Designing a Minibinder for a Bacterial DUF6916 Protein

Our target is a bacterial DUF6916 domain-containing protein, or possibly one domain of it.

The target sequence is: MTLDTLSPGAFSECIGQTFRLHLDPLGWVEAELIDVTPAGSRTVEAARAVGRREPFSIVLRAPGDRLAPQRTYTLENERLGRLDVFLVPIGPDALGMRYEAVFG

The starting binder sequence is: MNRFEETKAYIRELAKKNGPTGMEQVPLHIALRLSAFFGVEIFQDEDGALWVDMAEALRAVEEA

Predicted complex (target, then binder):
């Protein structure tokens, strides 16, 4: 249910909020949603013309210096619920490691 | 600059550096953006490296 209704707008309402990033085998860490990037308007129009979801990406930041490998993780947030999302590390900033998910 | 525009800039700089045609290797996060945002076909070699056709990538980013 949640992935089918997800949009850049829904994530944008959650900027600055914490998601629980679930790690195997046990536990989770807090990650902050720091960015949502929609595709350009021509790309969005082209996707709609063929019935595809609007493409966009999000960036989460997890504190610390631990590098989680690229894979599908469970994210959890009270507004959006539980999501299975493929995350790719895209390099640290001053506050932690950044991870990107690309939808579309 | 957002990641949509970063991706266009990446391809433009790669073309400037290595030329506007031929196959060029890209990191996974760029490949995913190229596929999702611009519909670019991504090729993977036997070692797992990811490649794009620069003529296609340039056309796609300039038309978006």
């Amino acid at each position: 249910m949640t992935l089918d209704t997800l949009s850049p707008g829904a994530f944008s309402e959650c900027i600055g909020q914490t998601f629980r990033l679930h790690l195997d085998p046990l536990g989770w860490v807090e990650a902050e949603l720091i960015d949502v990037t929609p595709a350009g308007s021509r790309t969005v129009e082209a996707a709609r013309a063929v019935g595809r979801r609007e493409p966009f990406s999000i960036v989460l930041r997890a504190p610390g210096d631990r590098l989680a490998p690229q894979r599908t993780y469970t994210l959890e947030n009270e507004r959006l619920g539980r999501l299975d999302v493929f995350l790719v590390p895209i390099g640290p900033d001053a506050l932690g490691m950044r991870y990107e998910a690309v939808f579309g | 600059m957002n990641r949509f525009e970063e991706t266009k800039a990446y391809i433009r700089e790669l073309a400037k550096k290595n030329g506007p045609t031929g196959m060029e290797q890209v990191p996974l996060h760029i490949a995913l953006r190229l596929s999702a945002f611009f519909g670019v076909e991504i090729f993977q070699d036997e070692d797992g490296a990811l490649w794009v056709d620069m003529a296609e990538a340039l056309r796609a980013v300039e038309e978006a």

The structures and binding effects that follow, however plausible, are computed predictions rather than measurements.

We begin with three substitutions in the binder, L28->M, H29->N and R59->E, and predicted binding is improved over the starting design. In the second helix, M28 rests against the same target residues as the leucine did, Q70, F86 and V88. Next door, H29 leaned on the target's I90. N29 keeps that contact, adds V88, and uses its amide to hydrogen bond with the target's E100. The binder's R33 stops packing against E100 but retains its salt bridge there. Position 59, in the third helix, has no steady contact with the target before or after. The new hydrogen bond is a tempting explanation, but the substitutions arrive together and we cannot credit any one of them. We keep all three, and this design becomes the incumbent, the best so far and the basis for the next.

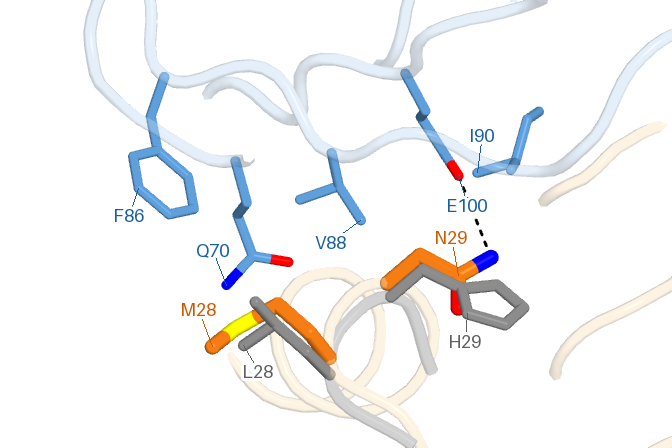
L28->M and H29->N beside target Q70, F86, V88, I90 and E100, with old side chains in gray, new ones in orange and target residues in blue. In every panel, a dashed line is a polar contact in that particular model; the description keeps to bonds found in a majority of the models.

Next comes A36->V, further along the second helix, and the modelled interface deteriorates sharply. The alanine sat against G104 at the very end of the target chain. Valine touches the target's V102 instead, the binder's F37 also comes into contact with V102, and N29 loses its hydrogen bond to E100. A branched side chain may be too bulky for this close approach, nudging the helix out of position. We stay with alanine.

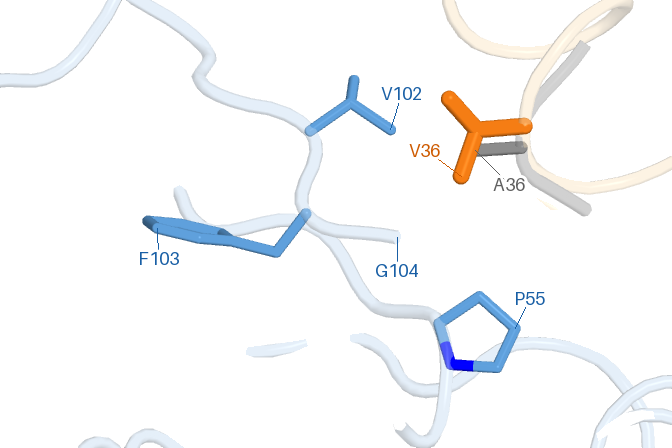
A36->V with target P55, V102, F103 and G104.

With L50->P, in the binder's third strand, the predicted effect is positive. Neither leucine nor proline makes steady contact with the target, and the only interface change is that the binder's M28 no longer rests on the target's F86. The contacts don't explain the gain. Proline restricts the backbone and might favor a useful binder shape, but that is a guess. P50 joins the incumbent.

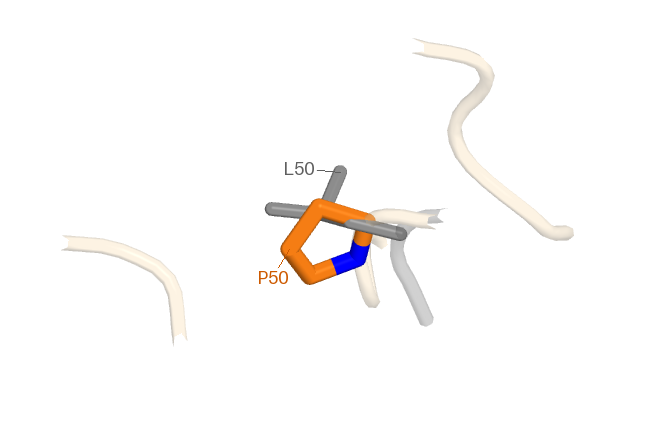
L50->P, with no target residue near enough to be drawn.

Near the end of the third helix we try E63->H, and predicted binding is essentially unchanged. Both residues hydrogen bond to the target's R42 through their own backbone. A bond made by the main chain needs no particular side chain, which probably explains the indifference. The incumbent keeps E63.

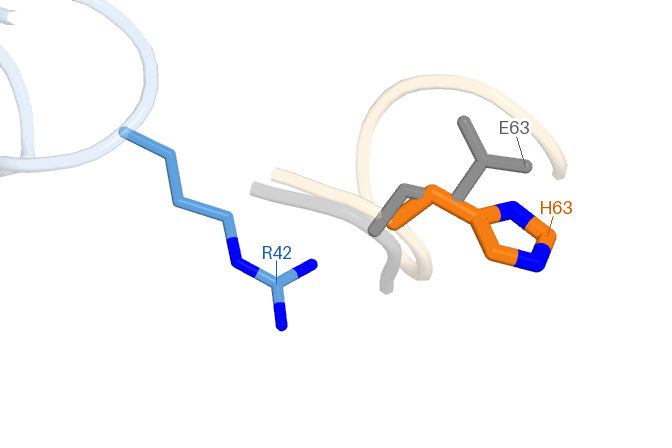
E63->H with target R42.

Back in the second helix, F37->Y is computed to be favorable. The phenylalanine ring lay against the target's A39, P55 and F56, and tyrosine preserves all of that packing. Its added hydroxyl brings hydrogen bonds to the backbone of target T37 and S57, and to the S57 side chain. The backbone hydrogen bond that F37 made to the target's T43 disappears, while the binder's F4 now packs against T43. The likely lesson is that this site offers a nonpolar surface with polar partners at its edge, and tyrosine can serve both. We carry Y37 forward.

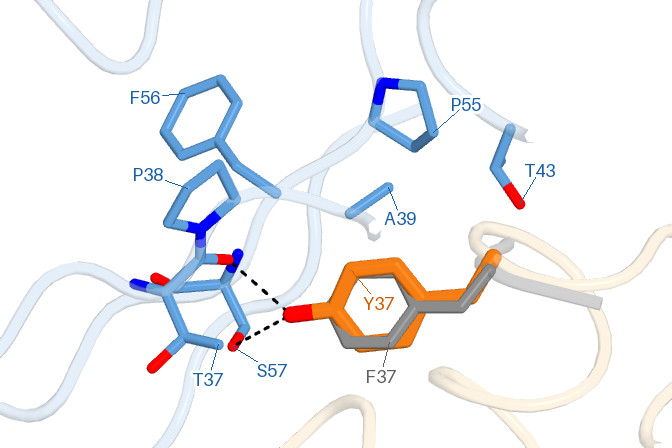
F37->Y with target T37, P38, A39, T43, P55, F56 and S57.

Now to the first helix, where F4->M is predicted to be very harmful. The binder's F4 covers the target's loop residues A39 and G40 together with T43. Methionine reaches only A39, and a new contact between the binder's R3 and the target's E100 does not make up for it. Being hydrophobic is evidently not enough. Alanine and glycine leave the loop's backbone exposed, and a broad, flat ring probably fits over it better than a thin, flexible chain. F4 stays.

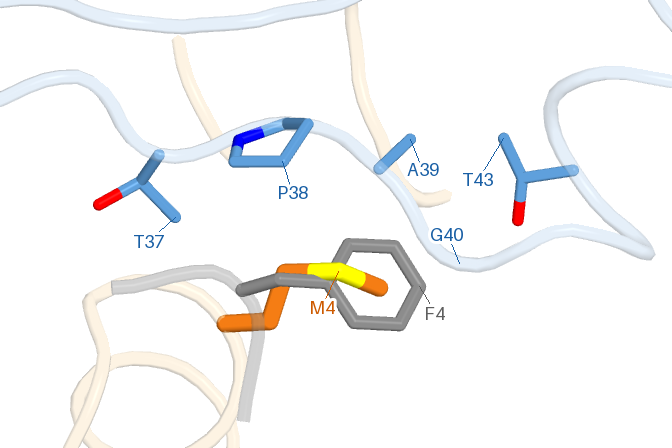
F4->M with target T37, P38, A39, G40 and T43.

One residue earlier, R3->Q leaves predicted binding greatly reduced. In the incumbent, this arginine forms salt bridges with the target's D35 and E100. It hydrogen bonds to T37 and S57, including the S57 backbone, and lies along T37, S57 and V59. Glutamine still hydrogen bonds to D35 and T37 and packs on T37, but the rest is gone, and the binder's F4 slips off the target's T43. Shorter and uncharged, glutamine seems unable to span the two acidic side chains. We retain arginine.

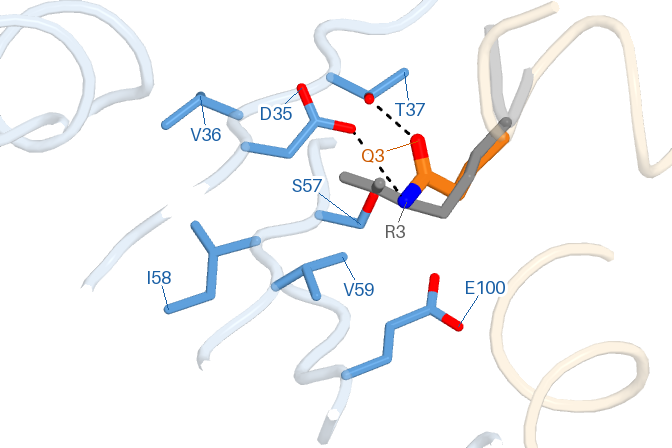
R3->Q with target D35, V36, T37, S57, I58, V59 and E100.

We return to the third helix for E63->K, which is predicted to be harmless, with no clear gain either. In the current incumbent, E63 only grazes the target's R42, while K63 makes a backbone hydrogen bond to it. Glutamate, histidine and lysine all fare about alike, so charge appears to matter little at this edge of the interface. The incumbent is unchanged.

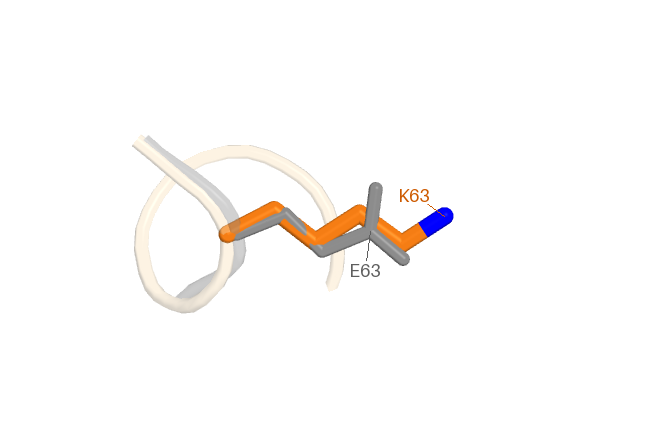
E63->K, with no target residue within drawing range.

For R3->E in the binder, the predicted effect is strongly negative. The design can no longer be placed on the target with confidence, so we have no new contacts to read. We can still reason from the old ones. Arginine paired with the target's D35 and E100, and glutamate would remove those salt bridges and put a negative charge between two others. The substitution is dropped.

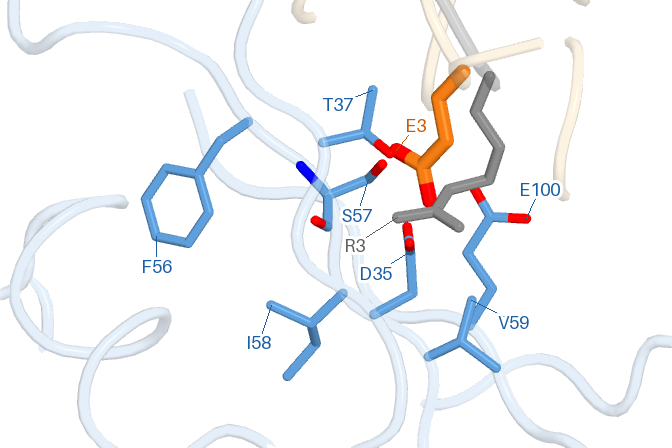
R3->E, overlaid on the incumbent's pose, with target D35, T37, F56, S57, I58, V59 and E100.

The next design combines R3->K, N29->Y and Y37->S, and is computed to be highly unfavorable. Again no reliable bound arrangement emerges. Lysine keeps the charge at binder position 3 but changes the group that carries it. Tyrosine puts a large ring where N29 fitted beside the target's V88, I90 and E100. Serine keeps a hydroxyl at binder position 37 but lacks the ring that covered the target's A39, P55 and F56. Any of these could hurt, and this design cannot separate them. None is kept.

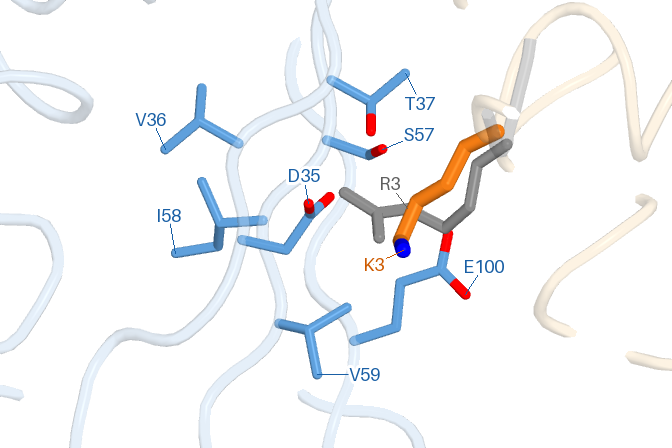
R3->K, overlaid on the incumbent's pose, with target D35, V36, T37, S57, I58, V59 and E100.

With Y37->N alone, predicted binding is severely reduced. The model gives no trustworthy placement for the binder. Asparagine can make hydrogen bonds, but it is probably too short to reach the target's T37 and S57 as tyrosine did, and it offers little surface to P55 and F56. Polarity by itself does not seem to satisfy this site, and we keep Y37.

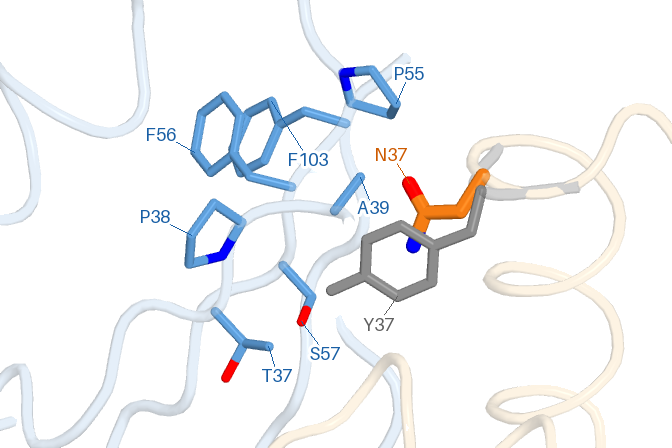
Y37->N, overlaid on the incumbent's pose, with target T37, P38, A39, P55, F56, S57 and F103.

Taken on its own, R3->K is predicted to be very harmful. Lysine merely rests against the target's T37, with none of arginine's salt bridges or hydrogen bonds. So a positive charge is not sufficient. Arginine ends in a flat guanidinium group that donates hydrogen bonds in several directions at once, and the target's D35, T37, S57 and E100 appear to be arranged for just such a group. This substitution could have been enough to spoil the earlier combination, though that does not clear its companions. R3 remains.

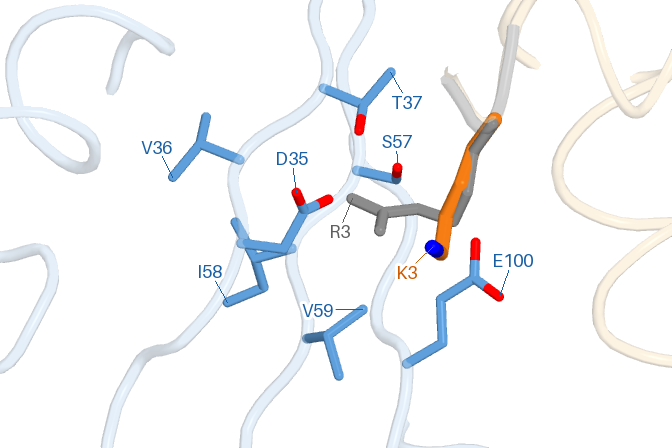
R3->K with target D35, V36, T37, S57, I58, V59 and E100.

Now we make F4->D, N29->H and Y37->F together, and the modelled interface deteriorates greatly. Aspartate has no steady contact with the target loop that F4 covered. H29 touches the target's I90 but gives up V88 and the hydrogen bond to E100. F37 still lies on the target's A39, P55 and F56 and picks up V102, but it has no hydroxyl for T37 and S57. Nearby, the binder's N2 leaves the target's T37, and R3 loses its packing and backbone hydrogen bond with S57. The substitutions at 29 and 37 restore starting residues, and the one at 4 removes a ring, so we have several suspects and cannot divide the blame. The incumbent stands.

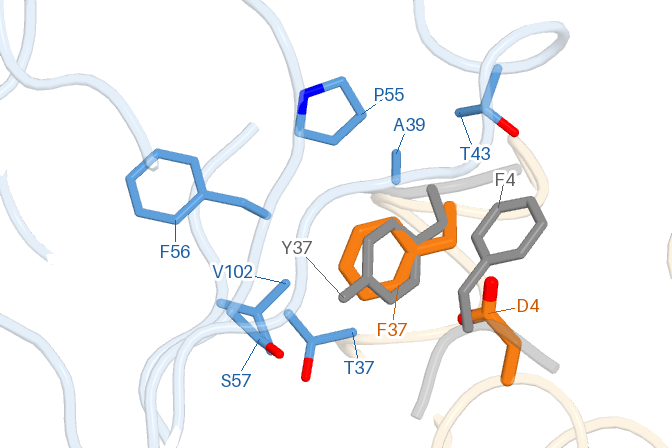
Y37->F and F4->D with target T37, A39, T43, P55, F56, S57 and V102.

The binder substitution F4->H is computed to be strongly unfavorable. Histidine touches the target's A39 and gains a hydrogen bond to the backbone of G40, but it loses phenylalanine's packing on G40 and T43. Its ring is smaller and more polar, and the hydrogen bond apparently cannot repay the lost coverage. As with methionine, packing shrinks to A39, and we set the design aside.

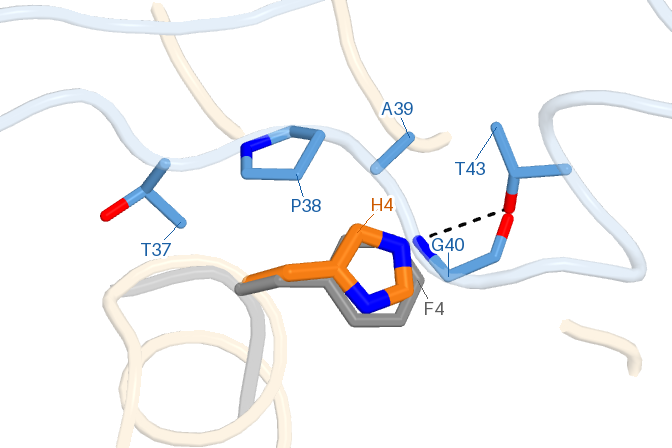
F4->H with target T37, P38, A39, G40 and T43.

For Y37->P, the predicted effect is large and negative. No dependable bound structure is obtained. Proline has neither the aromatic ring for the target's P55 and F56 nor the hydroxyl for S57. It also lacks a backbone amide hydrogen and may distort the binder's second helix. Tyrosine stays in place.

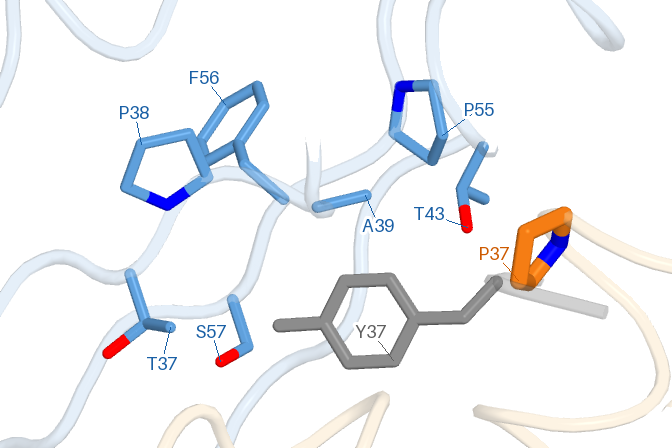
Y37->P with target T37, P38, A39, T43, P55, F56 and S57.

Staying in that helix, we combine L32->V, R33->E and Y37->Q, and predicted binding is drastically reduced. The binder's position on the target becomes uncertain, so we argue from the incumbent. Valine shortens the leucine that reached the target's F86 and V102. Glutamate reverses the charge that paired with the target's E100. Glutamine removes the ring at binder position 37. Each is a plausible cause, but none is tested alone, and we keep none.

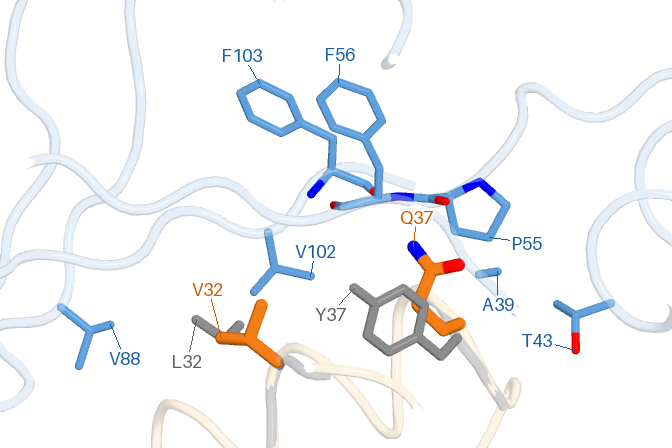
Y37->Q and L32->V, overlaid on the incumbent's pose, with target A39, T43, P55, F56, V88, V102 and F103.

With F4->Y in the first helix, predicted binding is about the same. Tyrosine covers the target's A39, G40 and T43 just as phenylalanine does, and adds a hydrogen bond to T43. That fits the idea that this site mainly needs a full-sized aromatic ring. The extra bond brings no clear benefit, perhaps because it only replaces bonds to water. We leave F4 as it is.

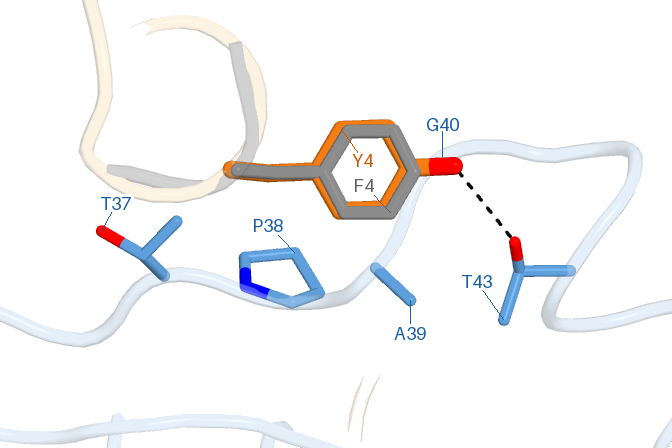
F4->Y with target T37, P38, A39, G40 and T43.

The best design overall is therefore the incumbent carrying L28->M, H29->N, F37->Y, L50->P and R59->E. Its predicted binding is greatly improved over the start, and its interface is modelled with confidence.

Its sequence is: MNRFEETKAYIRELAKKNGPTGMEQVPMNIALRLSAYFGVEIFQDEDGAPWVDMAEALEAVEEA

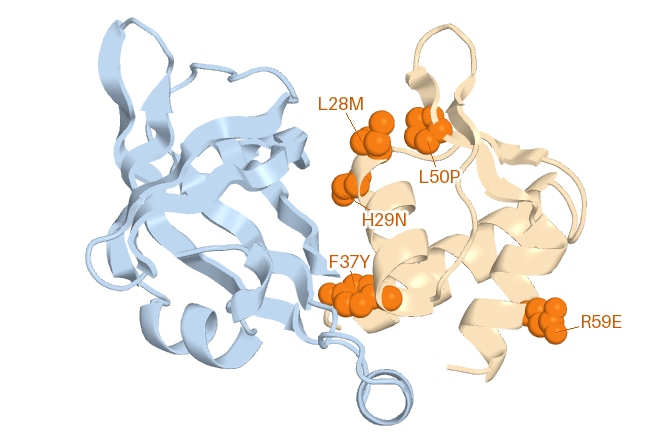
The whole final complex, with the target in pale blue, the binder in pale orange and the side chains that differ from the start as orange spheres.

So what does this target want? The predictions favor an interface carried by binder positions 3, 4 and 37. Position 3 calls for arginine, bridging the target's D35 and E100 while hydrogen bonding to T37 and S57. Position 4 calls for phenylalanine or tyrosine, covering the target's A39, G40 and T43. Position 37 does best with tyrosine, its ring on the target's A39, P55 and F56 and its hydroxyl toward T37 and S57.

Around these, the predictions favor small alanine at binder position 36, against the target's G104. The best design also has nonpolar M28 and L32 on the target's patch of F86, V88 and V102, with N29 and R33 engaging E100, though their individual contributions are not isolated. Proline at 50 is predicted to help without touching the target, and position 63 tolerates either charge.

The predictions argue against lysine, glutamine or glutamate at 3, methionine or histidine at 4, valine at 36, and asparagine or proline at 37. At positions 3 and 4 especially, matching the general charge or hydrophobicity is not enough, and the side chain appears to need the shape that reaches all its partners at once.